Mutations in a nanobody directed against ribosomal protein uL29

The nanobody covered a helical surface of large ribosomal subunit protein uL29 from unclassified Candidatus Micrarchaeota, where tyrosines and leucines lie among polar and basic side chains. Nothing was measured in the laboratory: all structures were predicted, and each effect was judged from the computed interface.

Target sequence: MTKRVMSELTQLEDGELGKKLKDSYLEYNKLLALRHRMGGSANSGRIREIRKNVARILGVKTARSKASAAPKAK

Starting nanobody: QVQLVESGGGLAQAGGSLRLSCAASGRSISSYDMAWFRQPPGKEREFVAAGNWKIDLTYYADSVKGRFTISRDNAKNTVYLQMNSLKPEDTAVYYCAAGQGMDLVTPGKYDYWGQGTQVTVSS

Structure prediction before any mutation:
């Protein structure tokens, strides 16, 4: 599963990765806000999953920045 | 360390507007996620708005979305909260905060806080 997810992410363009990162931050904070209003540990599994996906996206962006000799091929 | 000072609070009528400022000193605001929280009378502090400008993201509580706008001026090292279409329910002490990370809405995730500015909206 992790290798398949990383493979799919590495095929995305920088703009697509940026959009996924923003969408993940948006969903993450919506779930946190809901949890604050309702209390308890609601959505804790989904919240953890989003944190993992954000870490994967940031890892891909870092690897591209390090590996890039030419700035763009888009 | 960063020091935060809010200003621009005061009295407004329902439907009116106010602009809050949060002047930062000591460090650049570009190093932080910046947020506004508020504490209504007799209630717990609640999230209002935040900006993570490294990823070009602003995020708002549902109760203020479409009425309030968070922005910044890096040259002045200042964050703003433009509050339009004010309602009596917006009455609160407003706090500016600075932190880092994904969690934009949790007060405990912010390391630096201003002393607050009172906003009162009459009907």
């Amino acid at each position: 599963m992790t290798k398949r997810v990383m493979s799919e992410l590495t095929q995305l363009e920088d703009g697509e990765l940026g959009k996924k990162l923003k969408d993940s931050y948006l969903e993450y904070n919506k779930l946190l806000a809901l949890r604050h209003r309702m209390g308890g540990s609601a959505n804790s599994g989904r919240i953890r999953e989003i944190r993992k996906n954000v870490a994967r996206i940031l890892g891909v962006k870092t690897a591209r920045s390090k590996a890039s000799a030419a700035p763009k091929a888009k | 360390q960063v020091q935060l000072v809010e200003s621009g609070g005061g009295l407004a009528q329902a439907g009116g507007s106010l602009r809050l400022s949060c002047a930062a000193s000591g460090r650049s605001i570009s190093s932080y996620d910046m947020a506004w929280f508020r504490q209504p009378p007799g209630k717990e502090r609640e999230f209002v708005a935040a900006g993570n400008w490294k990823i070009d993201l602003t995020y708002y509580a549902d109760s203020v979305k479409g009425r309030f706008t968070i922005s910044r001026d890096n040259a002045k090292n200042t964050v703003y909260l433009q509050m339009n279409s004010l309602k009596p329910e917006d009455t609160a002490v407003y706090y500016c905060a600075a932190g880092q990370g994904m969690d934009l809405v949790t007060p405990g995730k912010y390391d630096y806080w201003g002393q607050g500015t009172q906003v009162t909206v009459s009907s």

Residues are numbered sequentially along each chain, without an antibody numbering scheme. The starting nanobody met the target through CDR2 and CDR3. All mutations were in the nanobody, and each variant was compared with its parent sequence, the best design up to that point.

1. Y59->D + D103->R changed a CDR2 tyrosine lying against target N29 and K30 and a CDR3 aspartate touching target L32. The variant ranked far worse and could not be placed reliably on the target. Losing the ring or bringing another positive charge to a basic protein could each have been responsible.

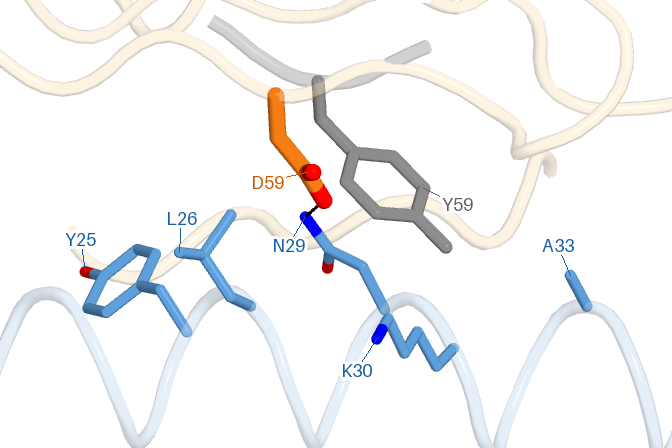
Y59->D is shown near target L26, N29 and K30, with the old side chain gray, the new one orange and target residues blue. Here and below, any dashes link polar atoms that lie close in one sampled model; some don't hold up in repeat predictions, and the text doesn't count them.

2. D33->N + Q100->E altered CDR1 and CDR3 residues that had no persistent target contact. The pair was expected to enhance affinity greatly and became the parent sequence. Neither new residue contacted the target consistently, but nanobody D56 gained a salt bridge to target K22, while Y59 lost touch with target K30. The effect was presumably indirect, perhaps through loop conformation.

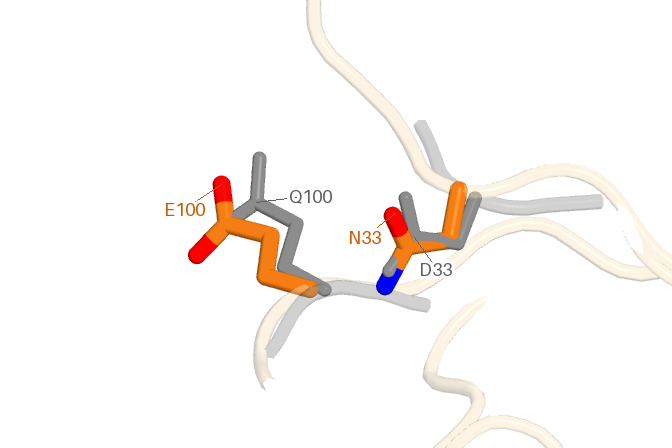
D33->N + Q100->E is shown, with no target residue near enough to be drawn.

3. I55->L + D103->Y replaced a CDR2 residue resting on target L21 and Y25, along with the aspartate beside target L32. This variant ranked worse. L55 kept the same partners, Y103 added packing and a hydrogen bond with target Y28, and nanobody V105 gained a backbone hydrogen bond to target N29. These gains apparently did not offset losing the D56 salt bridge and the hydrogen bond from nanobody T106 to target H36.

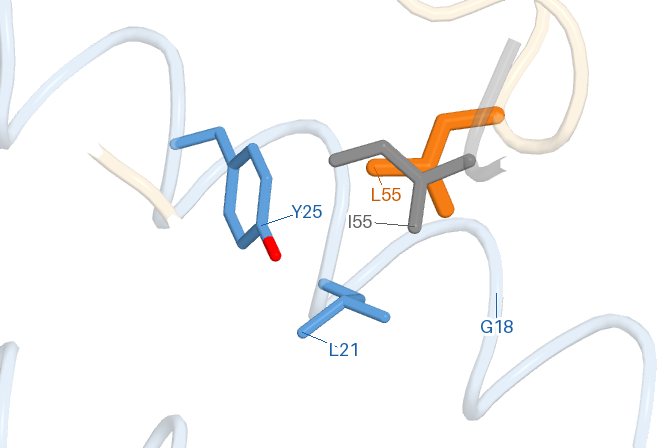
I55->L is shown with target G18, L21 and Y25.

4. In L57->V + V105->P, the original leucine spanned target K22, Y25 and L26, and the valine touched target L32. A large reduction in affinity was predicted. No credible binding arrangement emerged; the shorter side chain at 57 may have fallen short of the helix, or proline may have distorted CDR3.

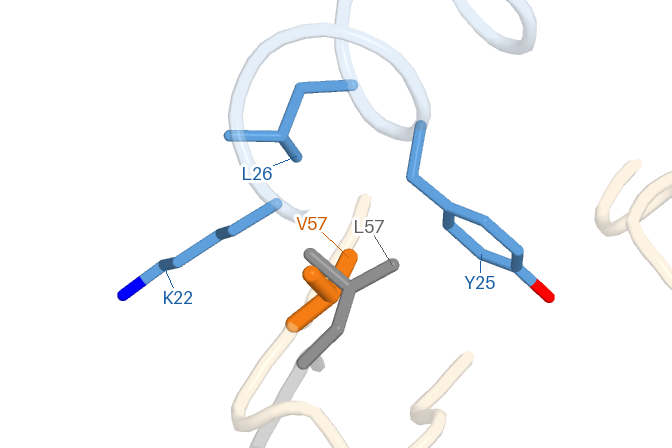
L57->V is shown with target K22, Y25 and L26.

5. Y59->L + D103->Y exchanged the residues that met target N29 and L32, respectively. It ranked far below the parent sequence. L59 touched target L26 and N29, and Y103 again engaged target Y28, but the T106 hydrogen bond disappeared. Since the other variant carrying Y103 fell less, leucine was probably a poor substitute for the ring at 59.

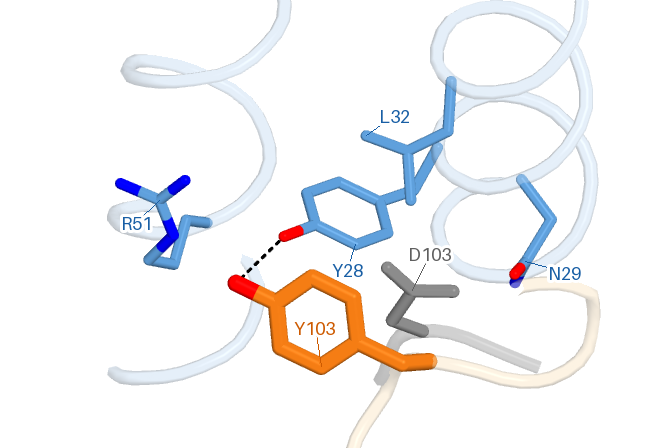
D103->Y is shown with target Y28, N29, L32 and R51.

6. M102->L + L104->H changed two CDR3 residues whose backbones hydrogen-bonded to target N29; the methionine also nestled among target Y25, Y28 and V54. The mutations were expected to reduce affinity sharply. Both backbone bonds survived, L102 also reached target R51, and H104 added contact with target Y25 and another hydrogen bond to N29. Only the T106 bond was lost, so the contacts did not explain the size of the drop.

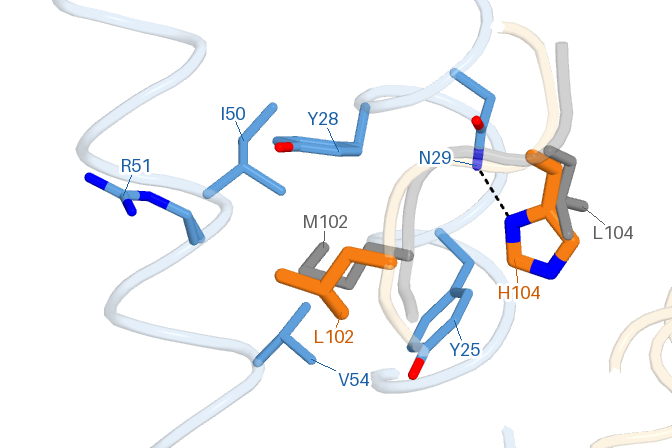
M102->L + L104->H is shown with target Y25, Y28, N29, R51 and V54.

7. L57->F + L104->I substituted the leucine across target K22, Y25 and L26 and the leucine against target N29. The ranking was essentially unchanged, and the parent sequence was retained. F57 covered Y25 and L26 but not K22, I104 preserved the packing and backbone bond at N29, and nanobody Y59 regained target K30. Both positions seemed to tolerate these similarly hydrophobic replacements.

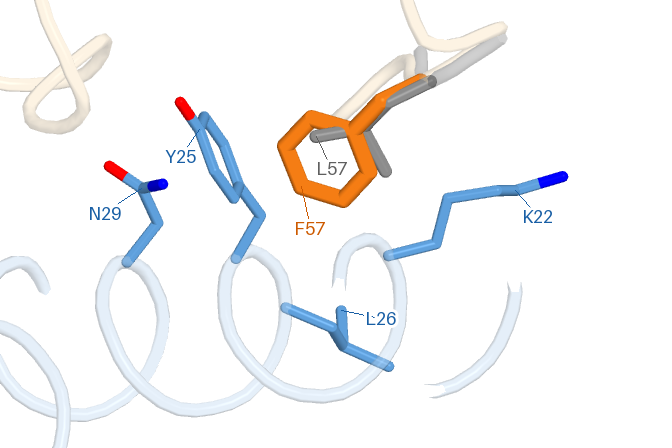
L57->F is shown with target K22, Y25, L26 and N29.

8. L57->G + Y59->N removed the side chain covering target K22, Y25 and L26 and shrank the one against target N29. The result ranked much worse. Both new residues only grazed the helix, and the D56 salt bridge was lost, suggesting that CDR2 needed bulk to stay seated.

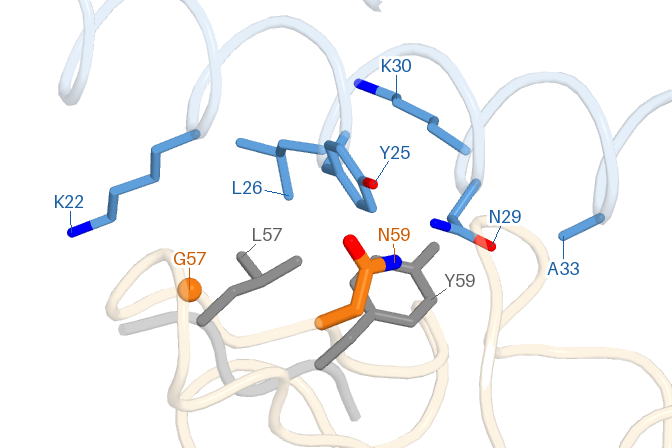
L57->G + Y59->N is shown with target K22, Y25, L26, N29 and K30.

9. Y59->H + D103->N again changed the neighbors of target N29 and L32. Affinity was expected to be reduced. H59 lay against target L26 and N29, and N103 kept L32, but T106 no longer bonded to target H36. The smaller ring or the missing negative charge may have accounted for the decline.

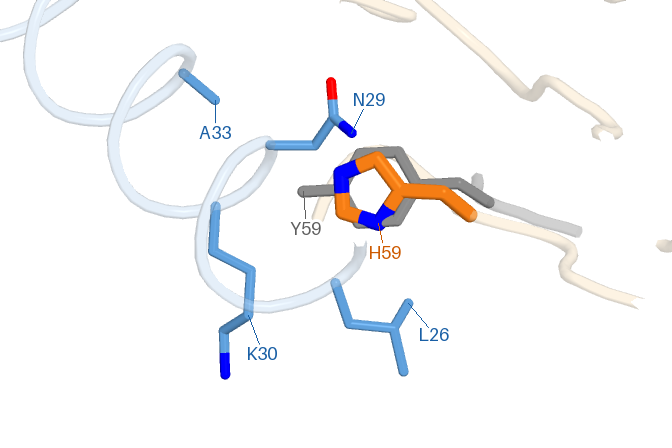
Y59->H is shown with target L26, N29, K30 and A33.

10. I55->V + L57->G shortened the CDR2 side chains that together covered target L21, K22, Y25 and L26. The variant ranked far worse. V55 retained L21 and Y25, whereas G57 merely brushed K22. The D56 salt bridge vanished, as in the earlier glycine variant, so L57 probably helped to position its neighbor.

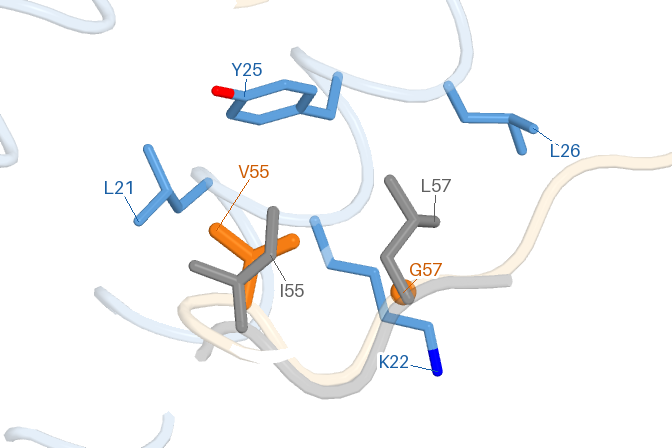
I55->V + L57->G is shown with target L21, K22, Y25 and L26.

11. G101->D + V105->Q replaced a CDR3 glycine in marginal contact with target Y25 and the valine against target L32. This variant ranked better and was carried forward as the parent sequence. D101 formed a salt bridge with target R51, and Q105 hydrogen-bonded to target N29, including its backbone. Nanobody D103 and L104 gained contact with target Y28 and Y25, respectively, although the T106 bond was lost. Pairing with the target's charged and polar groups likely helped, but neither mutation was tested alone.

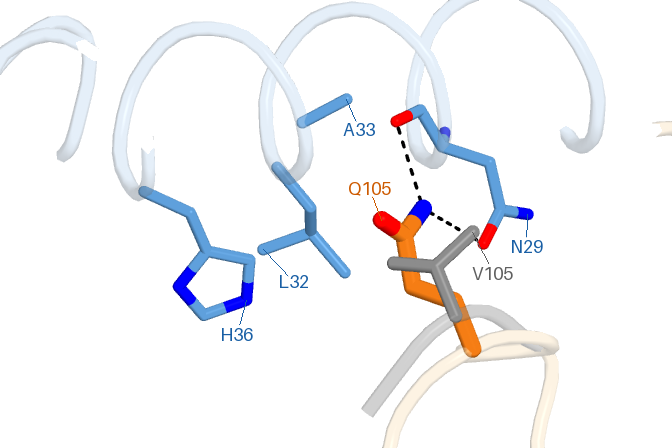
V105->Q is shown with target N29, L32, A33 and H36.

12. L57->F + D101->H changed the leucine over target K22, Y25 and L26 and the aspartate paired with target R51. The combination was expected to reduce affinity. F57 kept the leucine's partners and nanobody N52 gained a hydrogen bond to target Y25, but H101 only skimmed target Y28, which D103 no longer touched. Because F57 had been tolerated in variant 7, the lost salt bridge was the likelier cause.

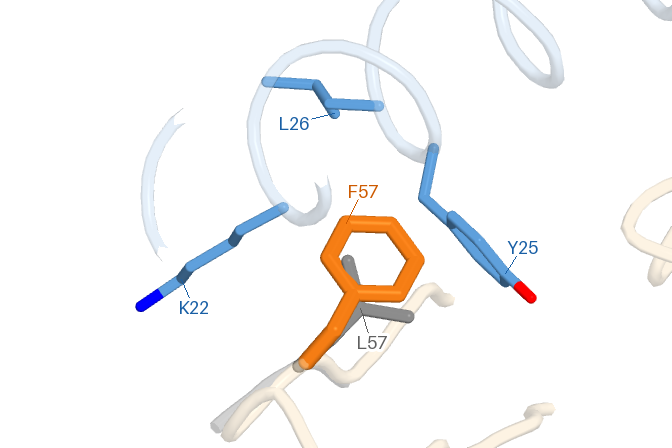
L57->F is shown with target K22, Y25 and L26.

13. L57->M + D103->F altered the same leucine and the aspartate now lying against target Y28 and L32. The ranking fell steeply, and the model found no dependable placement. Every variant that removed D103 had ranked worse, which hinted at a role for its charge, though each carried a second mutation.

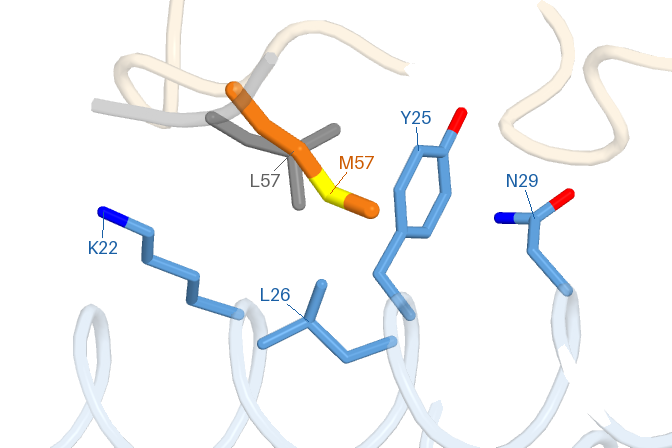
L57->M is shown with target K22, Y25, L26 and N29.

14. M102->F + L104->D replaced the methionine among target Y25, Y28, R51 and V54 and the leucine against target Y25 and N29. Predicted affinity was greatly reduced, and the complex had no well-defined geometry. A rigid ring may have crowded the methionine's niche, and burying a carboxylate beside Y25 could have been costly.

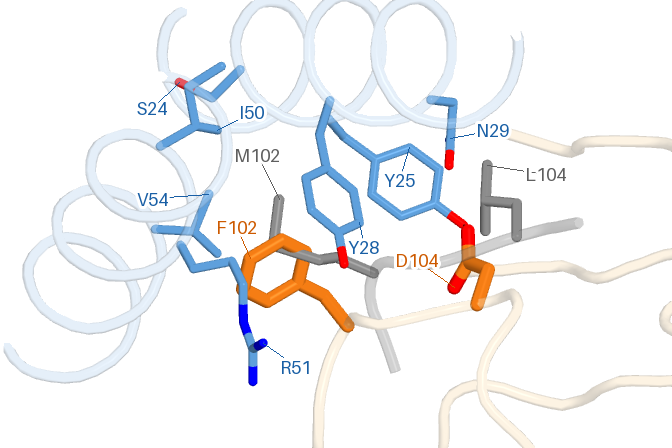
M102->F + L104->D is shown with target Y25, Y28, N29, R51 and V54.

15. In Y59->T + D101->L, the tyrosine had lain against target N29 and hydrogen-bonded to its backbone, while the aspartate had paired with target R51. This variant ranked far worse. Neither replacement maintained a target contact, D103 left target Y28, and Q105 lost a hydrogen bond to N29. Removing anchors from both loops probably loosened the wider interface.

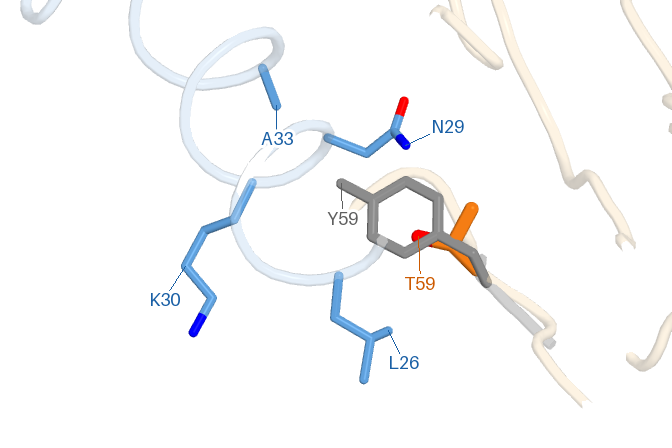
Y59->T is shown with target L26, N29, K30 and A33.

16. N33->D + N52->L restored the starting CDR1 residue and changed a CDR2 asparagine; both asparagines had only glancing contact with target Y25. The pair was expected to reduce affinity severely, and no trustworthy complex was obtained. Such slight contacts did not explain the result, though either residue may have supported loop shape.

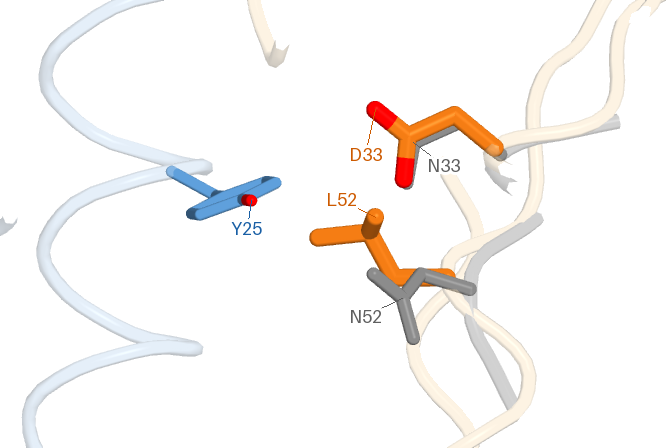
N33->D + N52->L is shown near target Y25, with the variant overlaid on the earlier design's pose.

The best design overall was variant 11, which carried D33->N + Q100->E + G101->D + V105->Q. It ranked far better than the starting nanobody, and its predicted interface was of moderate confidence.

Final nanobody: QVQLVESGGGLAQAGGSLRLSCAASGRSISSYNMAWFRQPPGKEREFVAAGNWKIDLTYYADSVKGRFTISRDNAKNTVYLQMNSLKPEDTAVYYCAAGEDMDLQTPGKYDYWGQGTQVTVSS

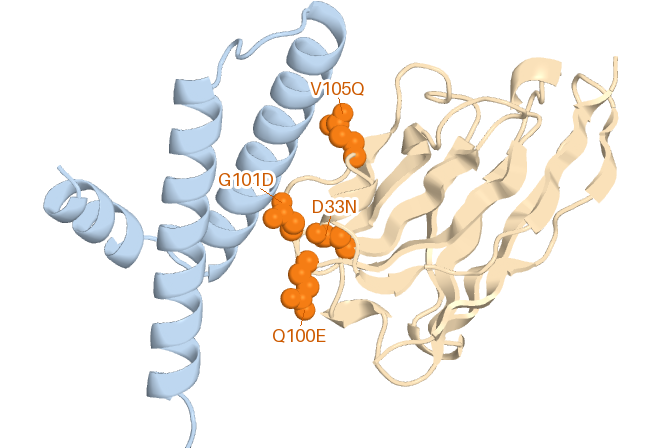
The final complex is shown with the target pale blue, the nanobody pale orange and side chains that differ from the start as orange spheres.

Against this target, the predictions favored hydrophobic cover around target Y25, flanked by acidic partners for target K22 and R51. In CDR2, this meant I55 against target L21 and Y25, D56 paired with K22, leucine or phenylalanine at 57, and tyrosine at 59 against target N29. In CDR3, it meant D101 paired with R51, a flexible M102 among target Y25, Y28 and V54, D103 beside target Y28 and L32, and leucine or isoleucine at 104. Target N29 accepted or donated hydrogen bonds with the backbone at 102 and 104 and with Q105, whereas the bond to target H36 appeared dispensable. N33 and E100 were favored as a pair despite little direct contact.

The predictions argued against shrinking position 57, replacing Y59 or M102, removing the aspartate at 101 or 103, and placing polar residues at 104 or proline at 105. Because all mutations came in pairs, these individual preferences remained inferences, and added contacts alone did not ensure a better ranking.